# Fitting a nanobody to the helices and loops of HPr

How can one binder suit both an oily surface and its charged rim? This site on HPr, a phosphocarrier protein from Bacillota, poses that problem: its helices expose aromatic rings and a methionine, while a neighbouring loop mixes acidic and basic side chains.

Target sequence: MISKNVKVEVALREEDRPIAFLVQMASQFESKILFETGNKQVNVKSMMGMMSLGLDLDRLEDLTVVADGVDEEEAVSKIEYYLTKGA

Starting nanobody: QVQLQESGGGLVQAGGSLRLSCTTSGFTDDAGAESWFRQAPGEEREFVGAIVWFFGVTDYADSVKGRFTISRDNAKNTFYLQMNSLKTEDTAVYYCAKGERPGIGFSTESIDYWGQGTQVTVSS

Folding the sequences together gives this model.
Amino acid sequence: MISKNVKVEVALREEDRPIAFLVQMASQFESKILFETGNKQVNVKSMMGMMSLGLDLDRLEDLTVVADGVDEEEAVSKIEYYLTKGA
Amino acid sequence: QVQLQESGGGLVQAGGSLRLSCTTSGFTDDAGAESWFRQAPGEEREFVGAIVWFFGVTDYADSVKGRFTISRDNAKNTFYLQMNSLKTEDTAVYYCAKGERPGIGFSTESIDYWGQGTQVTVSS
Repeated sequence: MISKNVKVEVALREEDRPIAFLVQMASQFESKILFETGNKQVNVKSMMGMMSLGLDLDRLEDLTVVADGVDEEEAVSKIEYYLTKGA
Repeated sequence: QVQLQESGGGLVQAGGSLRLSCTTSGFTDDAGAESWFRQAPGEEREFVGAIVWFFGVTDYADSVKGRFTISRDNAKNTFYLQMNSLKTEDTAVYYCAKGERPGIGFSTESIDYWGQGTQVTVSS
């Protein structure tokens, strides 16, 4: 299990459908993957869970990506890359 | 230089199939979306579908789901639009397009480069 605090550096516009993108990308990994922020913990593979966070990911003071599984390092790396390199 | 070149357009009967190709060159390793858009006369360009190969993600407009498939041949730097069960309302100029940003969305605002367009005409 690994975790990494990530500052979102991309614009998350509704027309780009970033929630659906993240869910599809996360679902390719075997690891369990969570977003943790404040008192909330959300399964990144769950469309309904991720939609509850909305597009406000870039306004969160603390976002931690948690992965636990055989591909946990690749999972965290790709999710962080998406959240920080799209700017 | 960055280039996108479409091929494969033409005239096809309704119910038929057609495959479009987009050959890319001059792009870096960055994982931008590779997408297809279309524009009928008097309409705005509309999203058809996209693949982001770096992330293994595909998506399609509701109007083409189940009929159109996007794929990529990494060895040829080419991505494709397979169009099946074509309808007359699929008649349009089809554009391939590519963005530079990894994980960018599927809207026209995310596209950095456009091809020249290829005409697809579906006859009844």

The structures and binding effects here, however plausible, are computed rather than measured. Numbering is sequential along each chain and follows no antibody scheme.

Initially, the binder's CDR2 loop covers the target's helical residues F21, M25, K78, Y81 and Y82, while CDR3 reaches target E15, D16 and R17. Each binder mutant is compared with the baseline, the best design so far, and its mutations carry forward only if it improves on that design.

## D to S at position 29

Q: D29, in CDR1, has no steady target contact. Would serine bind better or worse?

A: Better, in the prediction, so this mutant becomes the baseline. S29 makes no steady contact either, although binder F47 and D59 now rest against target R17. The effect is presumably indirect.

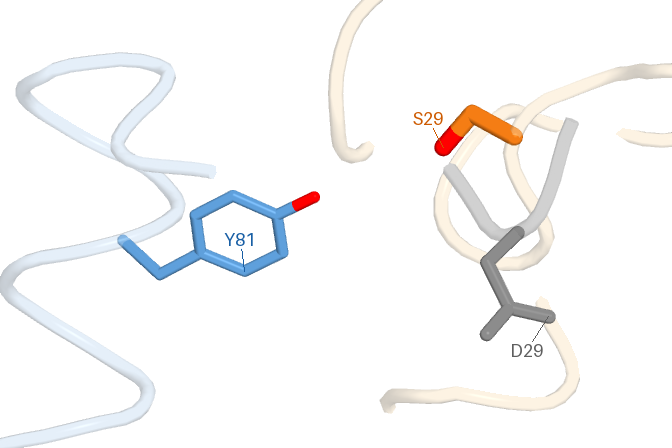
D to S at position 29 near target Y81, with the old binder overlaid on the new pose, the old side chain gray, the new orange and the target blue. In every panel, a dashed line is a polar contact in that particular model; the text counts only contacts that most of the models share.

## F to Y at position 55

Q: F55, in CDR2, nestles among target F21, M25, K78, Y81 and Y82. Is tyrosine a downgrade?

A: Yes, a predicted downgrade. Y55 hydrogen-bonds to the backbone of target G86, but leaves Y81 as the pose shifts. Accommodating the hydroxyl may cost packing in this background.

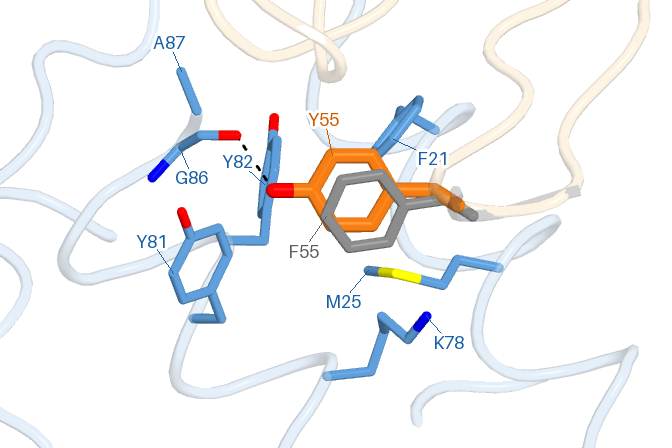
F to Y at position 55, among target F21, M25, Y81, Y82 and G86.

## F to Y at position 54, E to W at position 109

Q: F54 lies against target K78 and Y81. E109, in CDR3, forms a salt bridge with target R13 but sits near the like-charged E15. Are tyrosine and tryptophan here beneficial, detrimental or neutral?

A: Detrimental, as modelled. Y54 keeps the same partners, while W109 only grazes target F21 and A87, and the pose moves. The bulky tryptophan may fit poorly, but neither mutation is isolated.

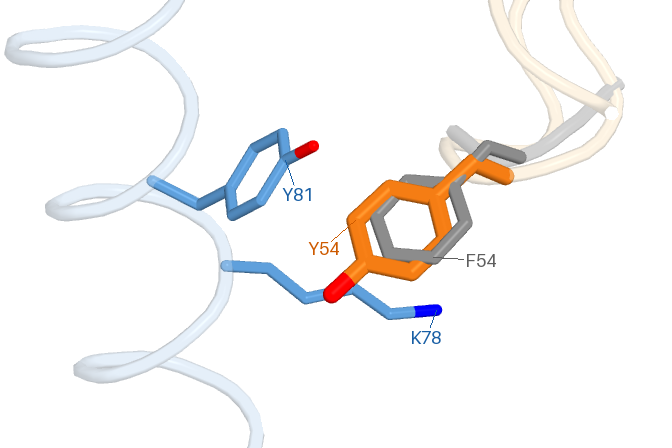
F to Y at position 54, beside target K78 and Y81.

## I to L at position 111

Q: I111, in CDR3, has no lasting target contact. With leucine, does the nanobody bind more or less avidly?

A: Less avidly, the prediction suggests. L111 also stays clear, yet binder F106 moves from target F21 to R17. Different branching may reshape the loop.

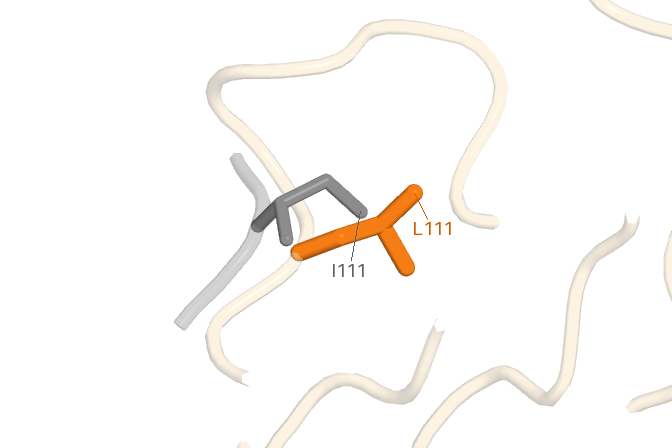
I to L at position 111, with no target residue close enough to draw.

## F to R at position 106, E to S at position 109

Q: F106 touches target D16 and F21, and E109 pairs with target R13. Would arginine and serine bind better or worse?

A: Predicted binding is worse. S109 hydrogen-bonds to target E15, while R106 lies against target R17. Repulsion between the arginines is a plausible cause, though the mutations come together.

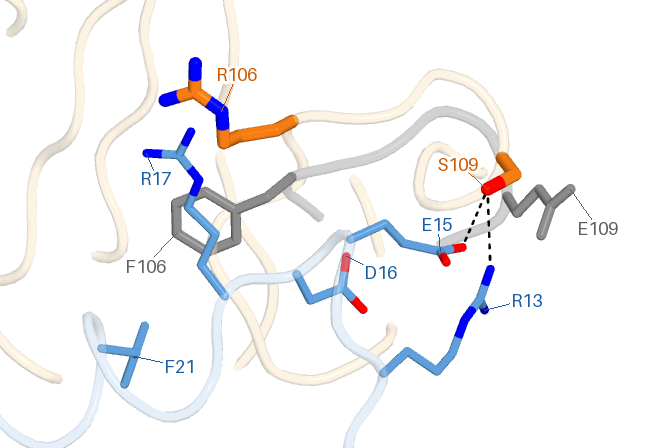
F to R at position 106 and E to S at position 109, near target R13, E15, R17 and F21.

## F to Y at position 106

Q: F106 rests on target D16 and F21. Should tyrosine be considered a downgrade?

A: No, it is computed to be essentially a lateral move, and the baseline stays. Y106 touches target D16 and R17, suggesting that this polar rim accepts either ring.

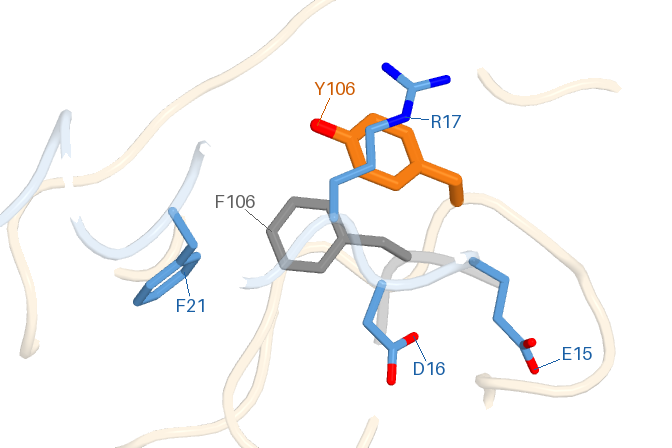
F to Y at position 106, beside target D16, R17 and F21.

## F to Y at position 55, E to S at position 109

Q: F55 covers the target's helical patch, and E109 sits by target R13 and E15. Is tyrosine with serine beneficial, detrimental or neutral?

A: Beneficial, by prediction, and both join the baseline. In a shifted pose, Y55 bonds to the backbone of target G86 while retaining Y81, and S109 just brushes target E15. Since tyrosine alone fares worse, serine makes the difference in this pairing, perhaps by easing repulsion from E15.

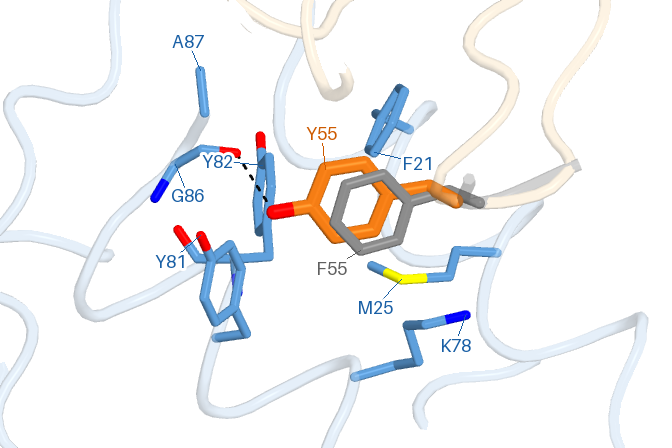
F to Y at position 55, among target F21, M25, Y81, Y82 and G86.

## W to E at position 53, V to I at position 57

Q: In CDR2, W53 lacks a steady target contact, while V57 touches target F21, Q24 and M25. With glutamate and isoleucine, is binding more or less avid?

A: Far less avid, as modelled. E53 remains unengaged and I57 keeps valine's partners, but binder Y55 loses target Y82 and its bond to G86. Either mutation might distort CDR2.

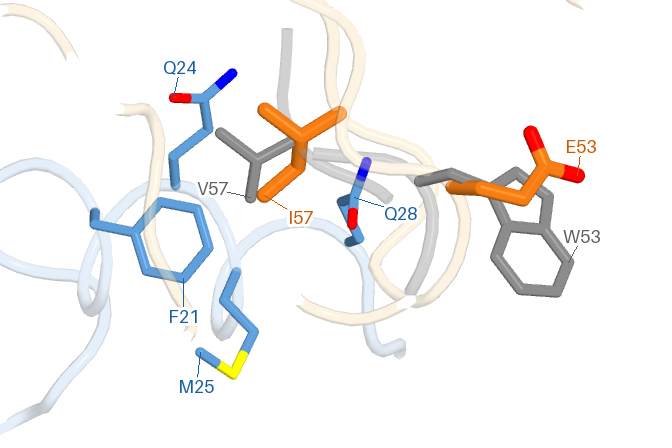
W to E at position 53 and V to I at position 57, with target F21, Q24, M25 and Q28.

## F to V at position 54, G to W at position 103

Q: F54 leans on target K78 and Y81, with a backbone hydrogen bond to K78. G103 skims target D16 and F21. Would valine and tryptophan bind better or worse?

A: Far worse, in the prediction. V54 hardly reaches its partners, W103 meets target D16, and binder I104 loses its backbone bond there. Lost ring packing and a crowded CDR3 could both contribute.

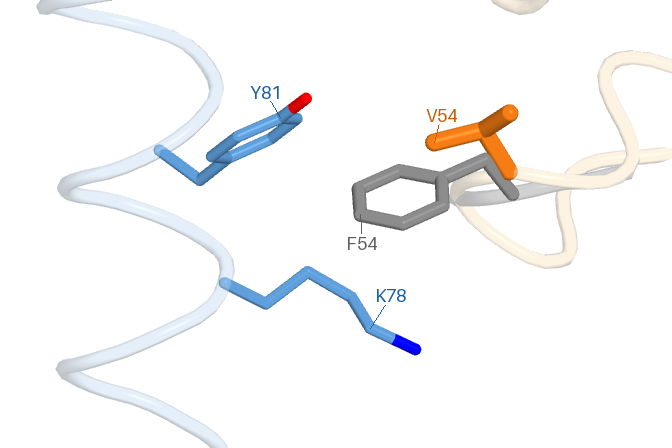
F to V at position 54, beside target K78 and Y81.

## Y to F at position 55, V to I at position 57

Q: Y55 bonds to target G86 and shares target F21 and M25 with V57. Are phenylalanine and isoleucine a downgrade?

A: Yes, a large predicted downgrade, with no reliable pose to explain it. Isoleucine at 57 now features in two poor mutants, though never alone.

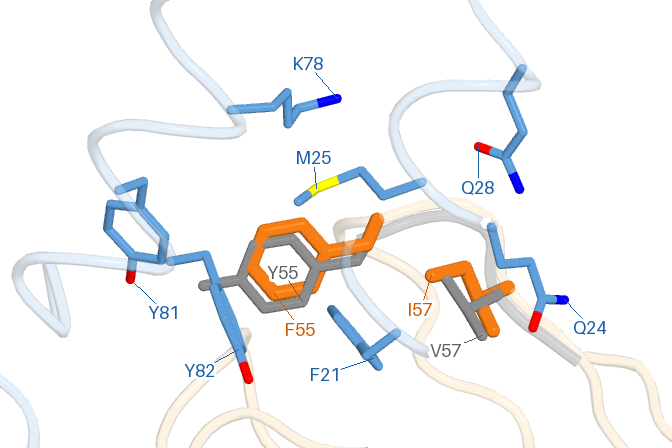
Y to F at position 55 and V to I at position 57, with target F21, Q24, M25 and Y82.

## Y to A at position 55, G to W at position 105

Q: Y55 spans the target's helical patch, while G105 only brushes target E15 and R17. Are alanine and tryptophan beneficial, detrimental or neutral?

A: Strongly detrimental, as computed, and the binder's placement is uncertain. Alanine removes a central ring and tryptophan may strain CDR3, so either could be responsible.

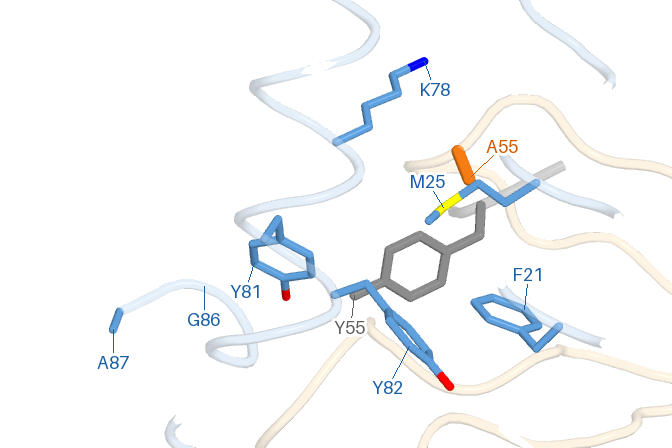
Y to A at position 55, with target F21, M25, Y81 and Y82.

## T to V at position 58, I to F at position 104

Q: T58 makes a backbone hydrogen bond to target Q24. I104 makes one to target D16 and touches R17, A20 and F21. With valine and phenylalanine, is binding more or less avid?

A: It is expected to be less avid. F104 keeps the same contacts, but V58 lets go, and the shifted CDR2 loses backbone bonds to target K78 and Q28. Either mutation might unseat it.

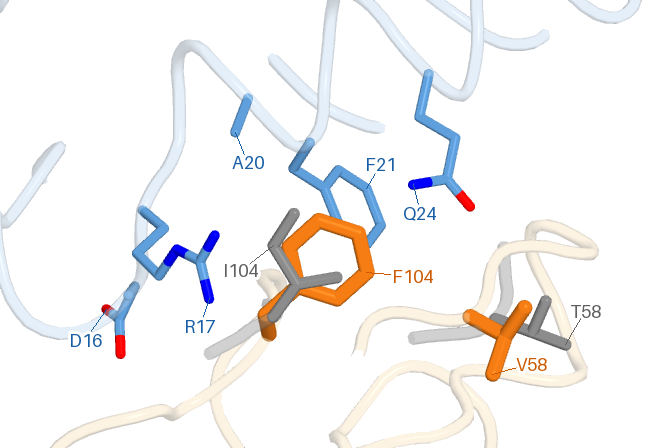
T to V at position 58 and I to F at position 104, with target D16, R17, F21 and Q24.

## G to T at position 56, P to Y at position 102

Q: G56 makes a backbone bond to target Q28, and P102 tucks against target F21, Y82, G86 and A87. Would threonine and tyrosine bind better or worse?

A: Far worse, by prediction, and no dependable pose emerges. Glycine and proline both have distinctive backbone geometry, so either loop may lose its shape.

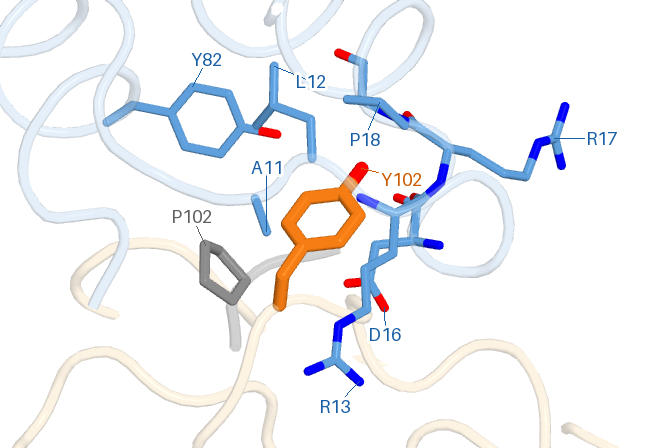
P to Y at position 102, overlaid on the baseline pose near target R13, D16, R17 and Y82.

## P to L at position 102, I to L at position 104

Q: P102 and I104 both touch target F21, with Y82 and R17 among their respective partners. Are two leucines a downgrade?

A: Yes, a steep one in the model. The pose is too uncertain to interpret, though losing proline's rigidity may again matter.

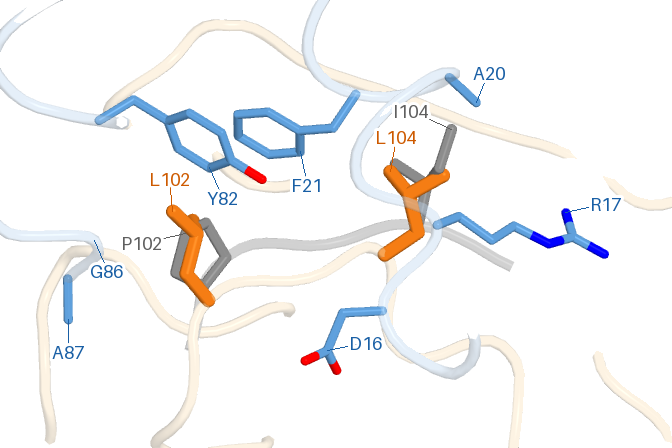
P to L at position 102 and I to L at position 104, with target R17, F21 and Y82.

## I to L at position 111, on the current baseline

Q: I111 still has no steady target contact. With binder Y55 and S109 present, is leucine beneficial, detrimental or neutral?

A: Detrimental, now by a large predicted margin. L111 remains unengaged, but binder Y55 loses packing against target G86, and binder P102 leaves target F21. Isoleucine may support the loops from behind.

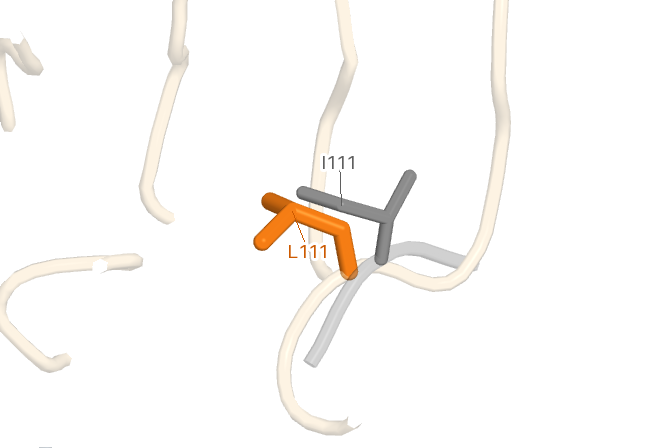
I to L at position 111, with no target residue near enough to show.

## G to S at position 56, I to Y at position 104

Q: G56 bonds to target Q28, while I104 engages target D16, R17, A20 and F21. With serine and tyrosine, is binding more or less avid?

A: More avid, the model suggests, and both enter the baseline. S56 keeps its backbone bond, while Y104 moves to target K85. In the shifted pose, binder D59 regains a salt bridge with target R17, and binder Y55 bonds to the backbone of target K78, releasing G86. The new seating may explain the gain, but neither mutation earns sole credit.

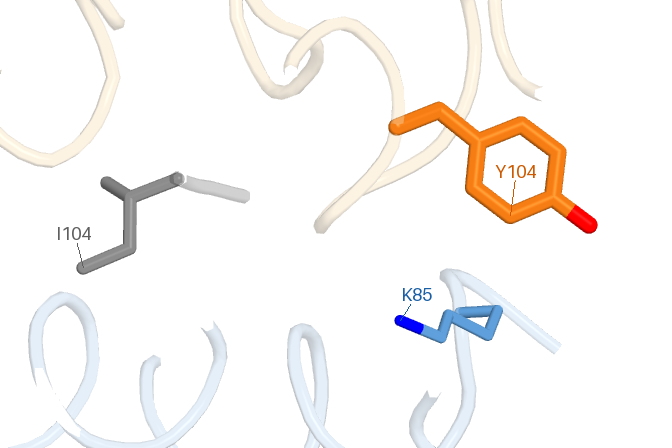
I to Y at position 104 beside target K85, with the old binder overlaid on the new pose.

## Y to I at position 104, F to R at position 106

Q: Y104 rests on target K85, and F106 on target D16, R17 and F21. Would isoleucine and arginine bind better or worse?

A: Far worse, as predicted. I104 returns to target F21. R106 makes a backbone bond to target D16 but crowds target R17, which loses its salt bridge with binder D59. Charge repulsion is again plausible, though not isolated.

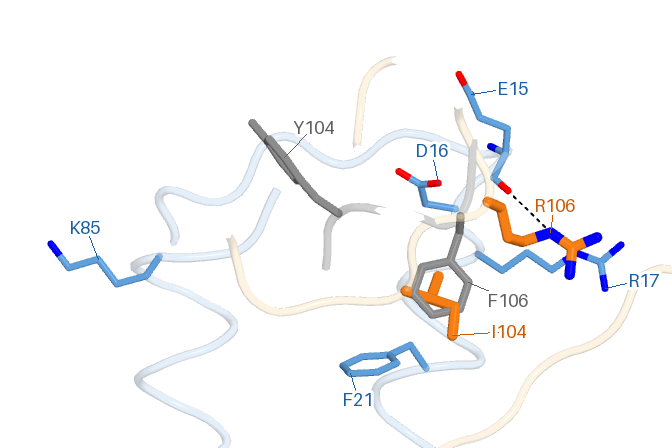
Y to I at position 104 and F to R at position 106, with target D16, R17, F21 and K85.

## The resulting design

The best design carries D to S at position 29, F to Y at 55, G to S at 56, I to Y at 104 and E to S at 109. It is predicted to bind far better than the start, with moderate confidence in its interface.

Final sequence: QVQLQESGGGLVQAGGSLRLSCTTSGFTSDAGAESWFRQAPGEEREFVGAIVWFYSVTDYADSVKGRFTISRDNAKNTFYLQMNSLKTEDTAVYYCAKGERPGYGFSTSSIDYWGQGTQVTVSS

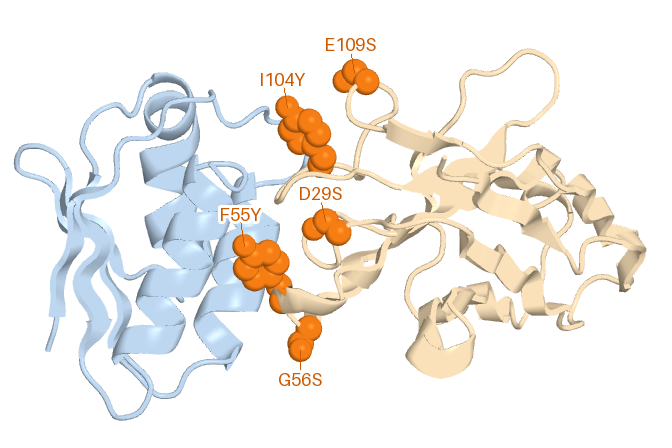
The whole complex, with the target pale blue, the binder pale orange and side chains that differ from the start as orange spheres.

## What HPr wants from a binder

Against the target's helices, the predictions favor aromatic rings at binder positions 54 and 55, valine at 57 and proline at 102. They also favor a small residue at 56 and intact CDR2 backbone bonds to target Q24, Q28 and K78. At the charged rim, the preferred design offers target R17 an aspartate at 59 and an uncharged ring at 106.

Some preferences appear in pairs: tyrosine at 55 with serine at 109, and tyrosine at 104 with serine at 56. The predictions discourage leucine at 111, even though it lies off the interface. On the less direct evidence of double mutants, they also discourage arginine at 106, bulky replacements for the glycines at 103 and 105, and removal of the rings at 53, 54 and 55.